# Antibody Fv variants against an HNH domain-containing protein

The target was an HNH domain-containing protein from unclassified Caudoviricetes.

Target sequence: MKMEAIKIETLEEYFIVRNRGIEPLFHYNELELDHDLRIELQNKMFSNYLFGEEDIQAANNRFFRFVWDHKSHYCEECLKPLGDQFAAIYCSHILSRGAYPDMAHDPRNINLLCPACHAEWENGIRSRMLIYPKNKKIIYKLKKEYGKF

Starting Fv, numbered sequentially along each chain: VH: QVQLVQSGAEVKKPGSSVKVSCKASGGTFSNFAISWVRQAPGQGLEWMGGIIHYLGTTNYAQKFQGRVTITADESTSTAYMELSSLRSEDTAVYYCAREYRFYDPFINLDNGFIVIWGQGTTVTVSS VL: QSALTQPASVSASPGQSITISCTGTSSDIGYNDSVSWYQQHPGKAPKLLIFDVSYRKSGVSHRFSGSKSGNTASLTISGLQAEDEADYYCASLAENDIYVFGTGTKVTVL

Backbone model:
Amino acid sequence: MKMEAIKIETLEEYFIVRNRGIEPLFHYNELELDHDLRIELQNKMFSNYLFGEEDIQAANNRFFRFVWDHKSHYCEECLKPLGDQFAAIYCSHILSRGAYPDMAHDPRNINLLCPACHAEWENGIRSRMLIYPKNKKIIYKLKKEYGKF
Amino acid sequence: QVQLVQSGAEVKKPGSSVKVSCKASGGTFSNFAISWVRQAPGQGLEWMGGIIHYLGTTNYAQKFQGRVTITADESTSTAYMELSSLRSEDTAVYYCAREYRFYDPFINLDNGFIVIWGQGTTVTVSS
Amino acid sequence: QSALTQPASVSASPGQSITISCTGTSSDIGYNDSVSWYQQHPGKAPKLLIFDVSYRKSGVSHRFSGSKSGNTASLTISGLQAEDEADYYCASLAENDIYVFGTGTKVTVL
Repeated sequence: MKMEAIKIETLEEYFIVRNRGIEPLFHYNELELDHDLRIELQNKMFSNYLFGEEDIQAANNRFFRFVWDHKSHYCEECLKPLGDQFAAIYCSHILSRGAYPDMAHDPRNINLLCPACHAEWENGIRSRMLIYPKNKKIIYKLKKEYGKF
Repeated sequence: QVQLVQSGAEVKKPGSSVKVSCKASGGTFSNFAISWVRQAPGQGLEWMGGIIHYLGTTNYAQKFQGRVTITADESTSTAYMELSSLRSEDTAVYYCAREYRFYDPFINLDNGFIVIWGQGTTVTVSS
Repeated sequence: QSALTQPASVSASPGQSITISCTGTSSDIGYNDSVSWYQQHPGKAPKLLIFDVSYRKSGVSHRFSGSKSGNTASLTISGLQAEDEADYYCASLAENDIYVFGTGTKVTVL
């Protein structure tokens, strides 16, 4: 069977193709290269490889702005409007950057949360939050794809 | 705690319309989704439609398309359901209910469930 | 859009376990994990028990559990008690953003 090659150059294109079930062809290999392709796109879009230097805070801000620009500006837990002005406090890592630095720039690893719900995910009882079942599936998928089990 | 308080019981004649209100107390409607579900005597729950206020979208079950109108008034934290061309089989308890909807383009997520139910409004249609 | 199929009734003695099935299609139960379960005592509004297939709402007894396989979801009530006598409904947020309820199951405690 002959499949049309789809060139993927951005994370937006990557997730559109993956969510529709179309295999990406950047490295023309299926699952293993699919992870590598995603990592390459993340680094290309948020980090600067060319001279080995990047301000970690600047990289994080580019990433958070990318997530902010592509998700509805409502708290995913309580549905409170977050407004139109970006703030990093709204971007809550599902798996912490400290424990899982290699997932820090994966857009699947972010909930948009109001400050109160952000604090609840960080320091509260996660199993009482309505986002908990969704986040458990994301955690499983991320750990599997990043080789953490 | 958010509570949903509905308007009182109504008795209507066939061919007329009814408009049921649903007021949120202890919170606001501006960041919620509201569903309307009815239950005829001795029967099961039947979804009629819903409004996702923060997205500005309204969906109706095919059975009620053209007869039901669902609206919301953010300034009063009140949702409304109007059912027109009433018939005897529209006799039922009508519930409003708050639902949660989750959309995430990076995980292709479209999840939802109904969290909080109003007390119900009995509508009786008789000649 | 067809209602999700549930058994009309289920009965058991106190302390026993029961399982209520909820069968739909690939367009609802099989489409995603937006499956929920509701308990309704006579004359009262429904109450959320389980959401996203298997997760209990805060305050719901651990005797209630949910699962799903293919196009069929299941609610299990273990250690059946008199207050569990009620009507039970499954629901799915189906493809095209419509809700579909199950036909309902009357649980009787003998």

All structures and binding outcomes described here were predicted computationally, and none was measured.

## The CDR-H3 loop

The VH N108I replacement greatly enhanced predicted affinity for the target. Both asparagine and isoleucine lay against target N19, but the pose shifted, bringing VH F106 against target V67 and letting VH Y100 hydrogen-bond to the backbone of target E76. The nonpolar side chain may therefore have acted through the seating of the loop more than through its own contact. The replacement was carried forward.

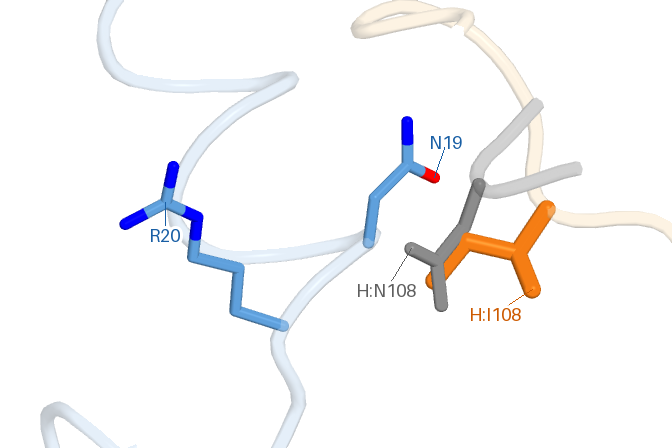
VH N108I beside target N19 and R20, with the old side chain in gray, the new one in orange and target residues in blue. Throughout, dashed lines are the polar contacts of just the one model drawn; the text counts only contacts that most of the models share.

The modelled interaction suffered in the variant combining VH F102W and VH Y103E. VH F102 had rested against target Y74, E76 and L79, whereas tryptophan only grazed E76 and K134, although VH S30 gained contact with target Y74. VH Y103 had brushed target H70 and S72, and glutamate made no lasting contact. The larger indole may have fitted poorly, but its effect could not be separated from that of the added charge. Neither replacement was kept.

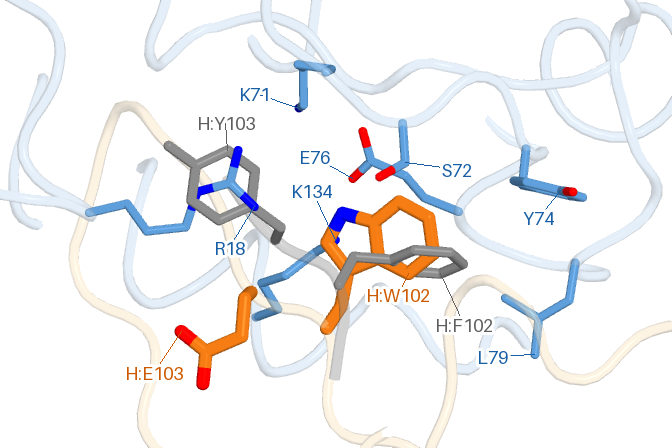
VH F102W and Y103E with target residues including K71, S72, Y74, E76, L79 and K134.

The binder bearing VH Y100H was predicted to hold the target better than the best design so far. Histidine preserved the hydrogen bond to the backbone of target E76 and the contacts with L79 and L130, while losing the tyrosine's hydrogen bond to target K134. A smaller polar ring may have sat more comfortably here, though the contacts alone did not explain the gain. VH H100 was retained alongside VH I108.

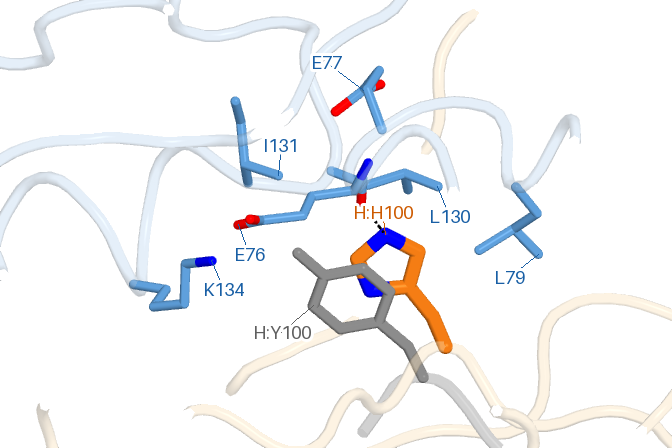
VH Y100H among target E76, E77, L79, L130, I131 and K134.

In silico, the affinity of the VH Y103D and VH F106L variant declined steeply, and no reliable complex was obtained. VH Y103 had lacked a stable contact, but VH F106 had been surrounded by target F66, V67, H70, K71, P107 and R108. Leucine would fill such a pocket less fully than a flat aromatic ring, making it a plausible cause. However, both variants with an acid at VH 103 fared poorly, so aspartate may also have contributed. The pair was discarded.

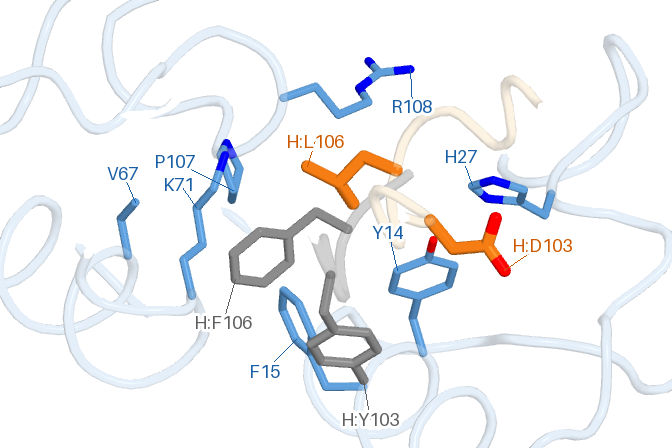
VH F106L and Y103D with target residues including F15, V67, K71, P107 and R108.

According to the model, VH P105M likely diminished binding by a wide margin, and it was not adopted. Proline had lain against target H70. Methionine kept that contact, reached target E12 and I16, and formed a backbone hydrogen bond to N19, while VH D104 settled against target K71. These additions did not account for the decline. One possibility was that proline's rigid ring had held the loop in shape for the neighboring VH F106.

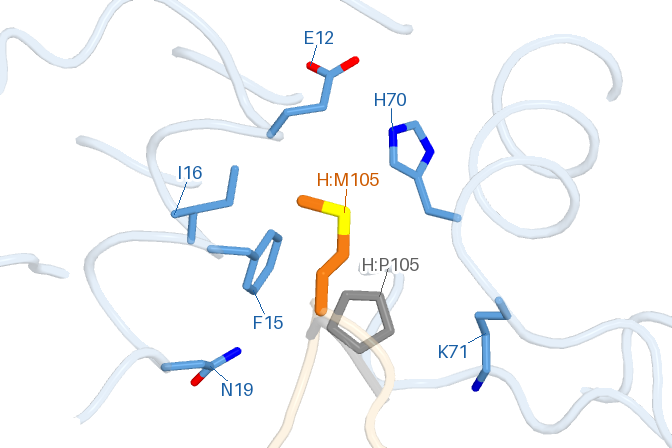
VH P105M near target E12, F15, I16, N19, H70 and K71.

Another replacement at that position, VH P105F, brought a large decline in predicted binding. The proline contact with target H70 gave way to a complex too uncertain to interpret. Since a flexible and an aromatic hydrophobe both fared badly, the site appeared to need proline's compactness or backbone constraint, and proline stayed.

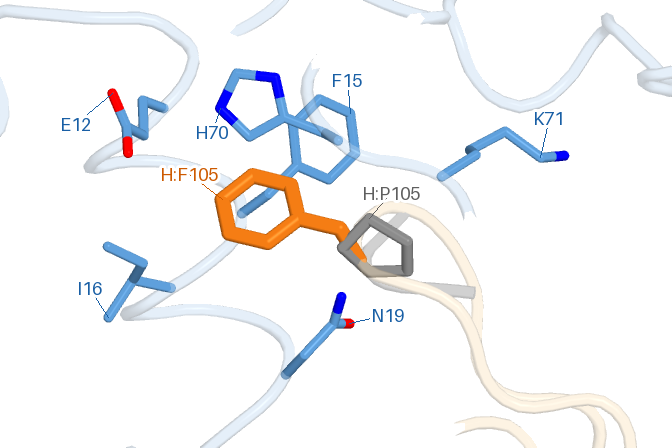
VH P105F near target E12, F15, I16, N19, H70 and K71.

Together, VH F102P and VL Y55I sharply reduced predicted affinity and left no dependable binding geometry. VH F102 had contacted target Y74, E76 and L79, while VL Y55 in CDR-L2 had lain against target Y132 and P133 and hydrogen-bonded to K136. Proline could have distorted CDR-H3, and isoleucine offered neither a ring nor a polar group. Either might have sufficed, and both were dropped.

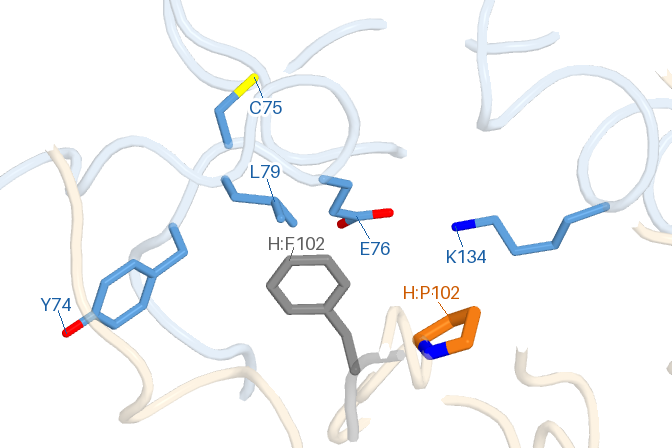
VH F102P, laid onto the earlier design's pose, with target Y74, C75, E76, L79 and K134.

The computed interaction was essentially unaffected by VH I108P. In the best design so far, VH I108 no longer made a persistent target contact. Proline touched target H27, while VH F106 lost its contact with target V67. This tolerance suggested that the earlier gain from replacing asparagine had not depended on isoleucine's particular shape. Isoleucine was left in place.

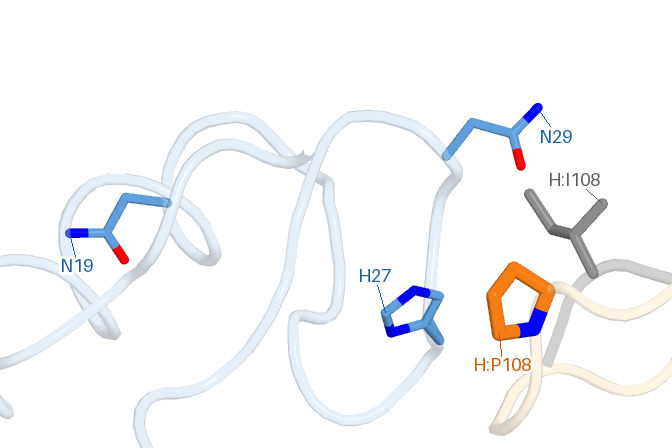
VH I108P with target N19, H27 and N29.

## CDR-L2, its adjoining framework and CDR-H1

The binder bearing VL Y55R was predicted to hold the target far more weakly than the best design so far, and it could not be placed with confidence. The tyrosine had covered target Y132 and P133 and hydrogen-bonded to K136. Arginine removed the aromatic ring and introduced a positive charge near that lysine, either of which could have been costly. It was not kept.

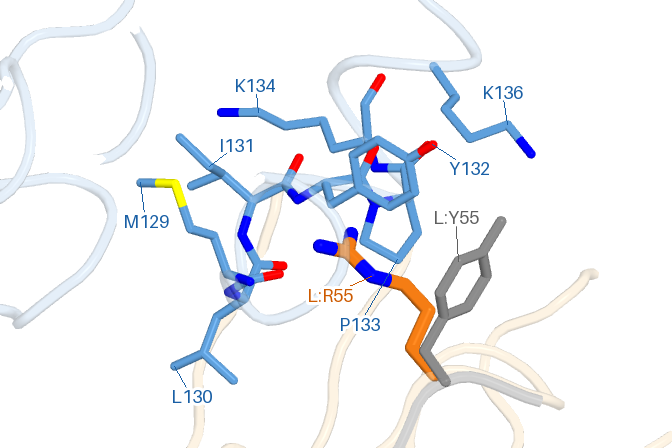
VL Y55R, laid onto the earlier design's pose, with target residues including Y132, P133, K134 and K136.

In silico, the variant with VH T28N and VL Y55H was on par with the best design so far. In CDR-H1, the threonine's hydrogen bond to target Y74 gave way to a glancing contact, and VH N31 lost touch with target S72. VL H55 stayed against target Y132 and P133, exchanging the hydrogen bond to K136 for one to the backbone of S127. A polar aromatic ring thus seemed an acceptable stand-in for tyrosine, although the two replacements could have offset each other. Neither was carried forward.

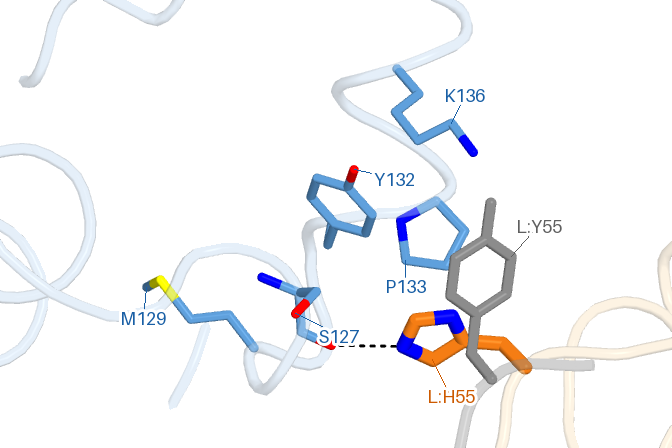
VL Y55H with target S127, M129, Y132, P133 and K136.

The model indicated that the framework replacement VL F51D likely caused a severe loss of binding, with no well-defined complex remaining. Phenylalanine had covered target L130 and P133. Aspartate would lose this hydrophobic contact and be costly to bury against nonpolar side chains, which probably explained the result. Phenylalanine was retained.

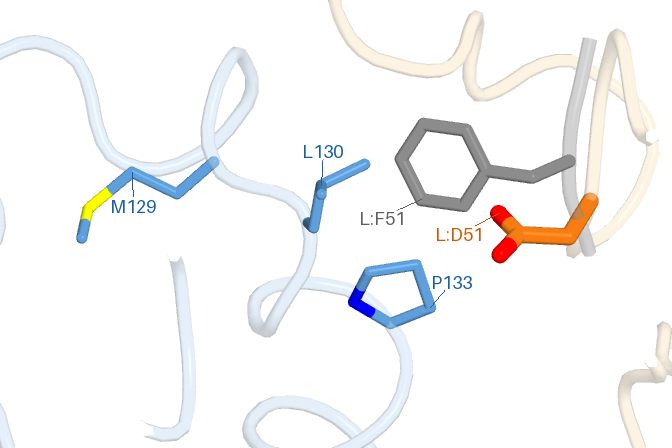
VL F51D beside target M129, L130 and P133.

With VL Y55M, the outcome for predicted binding was a large decline, and tyrosine was kept. Methionine still touched target Y132 and P133 but made no hydrogen bond, and VH H100 lost contact with target L79. Hydrophobic contact alone therefore seemed insufficient. Among the replacements at VL 55, only histidine, which shared tyrosine's combination of a flat ring and a hydrogen-bonding group, appeared in a variant that held its ground.

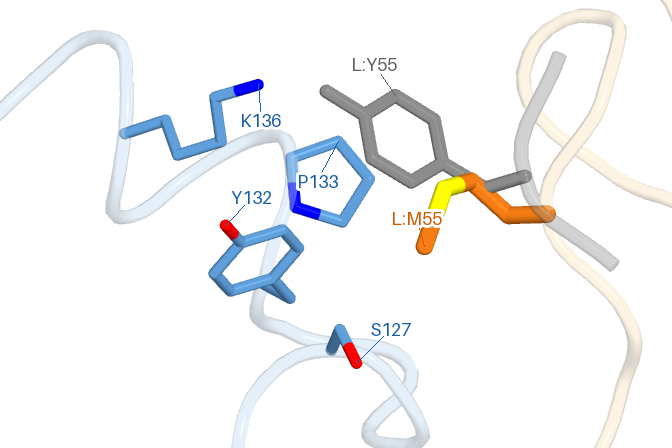
VL Y55M with target S127, Y132, P133 and K136.

## Contacts around the target's Y74 loop and P133 helix

The paired replacements VH F102Q and VH I107V enhanced predicted affinity. Glutamine exchanged the phenylalanine's contacts with target Y74, E76 and L79 for a contact with S72 and a hydrogen bond to the Y74 backbone. Valine kept the isoleucine's contacts with target R108 and I138 but no longer reached K141. Elsewhere, VH V2 met target P81, VH H100 met I131 and VH V115 met L79, while VH F106 lost V67.

A flexible amide may have suited the loop's exposed backbone in a way that tryptophan and proline had not, but neither replacement was tested alone. Both were carried forward.

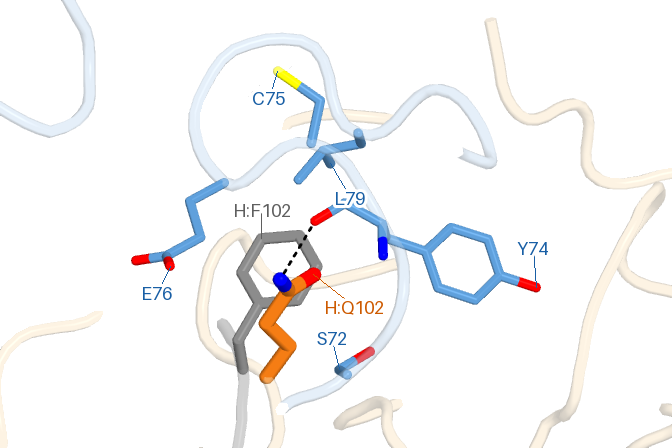
VH F102Q beside target S72, Y74, C75, E76 and L79.

The modelled interaction suffered badly with VL D52Y, which was not adopted. Both aspartate and tyrosine contacted target P133. However, VH V2 lost target P81, and VH V115 and I116 lost target L79, with only a hydrogen bond between VH N31 and target S72 gained in return. The bulkier ring may have tilted the Fv away from these nonpolar contacts.

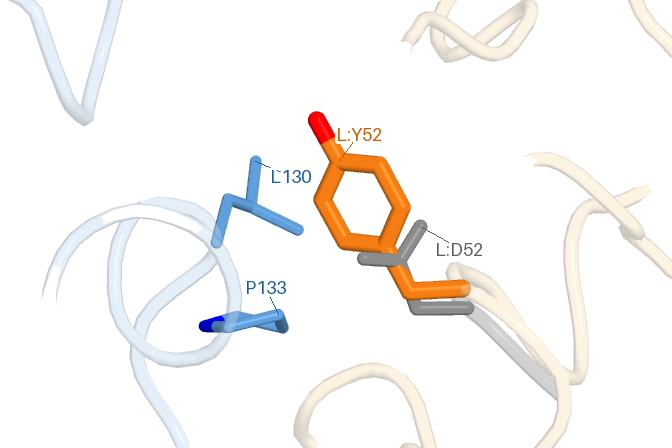
VL D52Y beside target L130 and P133.

## The interface as a whole

The best design overall carried VH Y100H, F102Q, I107V and N108I with an unchanged VL. It had a confidently modelled interface and was predicted to bind far better than the starting Fv.

Final sequence: VH: QVQLVQSGAEVKKPGSSVKVSCKASGGTFSNFAISWVRQAPGQGLEWMGGIIHYLGTTNYAQKFQGRVTITADESTSTAYMELSSLRSEDTAVYYCAREHRQYDPFVILDNGFIVIWGQGTTVTVSS VL: QSALTQPASVSASPGQSITISCTGTSSDIGYNDSVSWYQQHPGKAPKLLIFDVSYRKSGVSHRFSGSKSGNTASLTISGLQAEDEADYYCASLAENDIYVFGTGTKVTVL

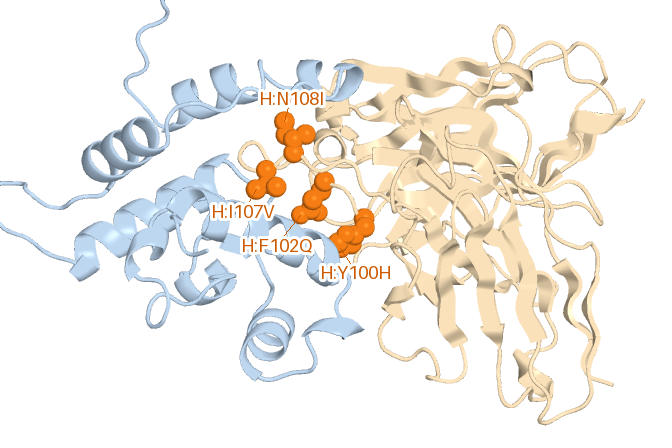
The final complex, with the target in pale blue, the binder in pale orange and side chains that differ from the start as orange spheres.

The predictions favored a CDR-H3 with proline at VH 105, next to an aromatic VH F106 enclosed by target F15, F66, H70, K71, P107 and R108. VH D104, which was never varied, formed a salt bridge with target K71. Along the target's S72–L79 loop, they favored moderately sized polar side chains able to hydrogen-bond to backbone: histidine at VH 100 and, in combination with valine at VH 107, glutamine at VH 102. Nonpolar isoleucine or proline suited VH 108.

Around target L130, Y132 and P133, the predictions favored a hydrophobic ring at VL 51, the small aspartate at VL 52 and a hydrogen-bonding aromatic at VL 55. They disfavored large replacements for VH P105, an acid at VL 51, added bulk at VL 52 and nonaromatic residues at VL 55. Variants containing tryptophan or proline at VH 102, an acid at VH 103 or leucine at VH 106 were also disfavored, although these replacements were seen only in pairs.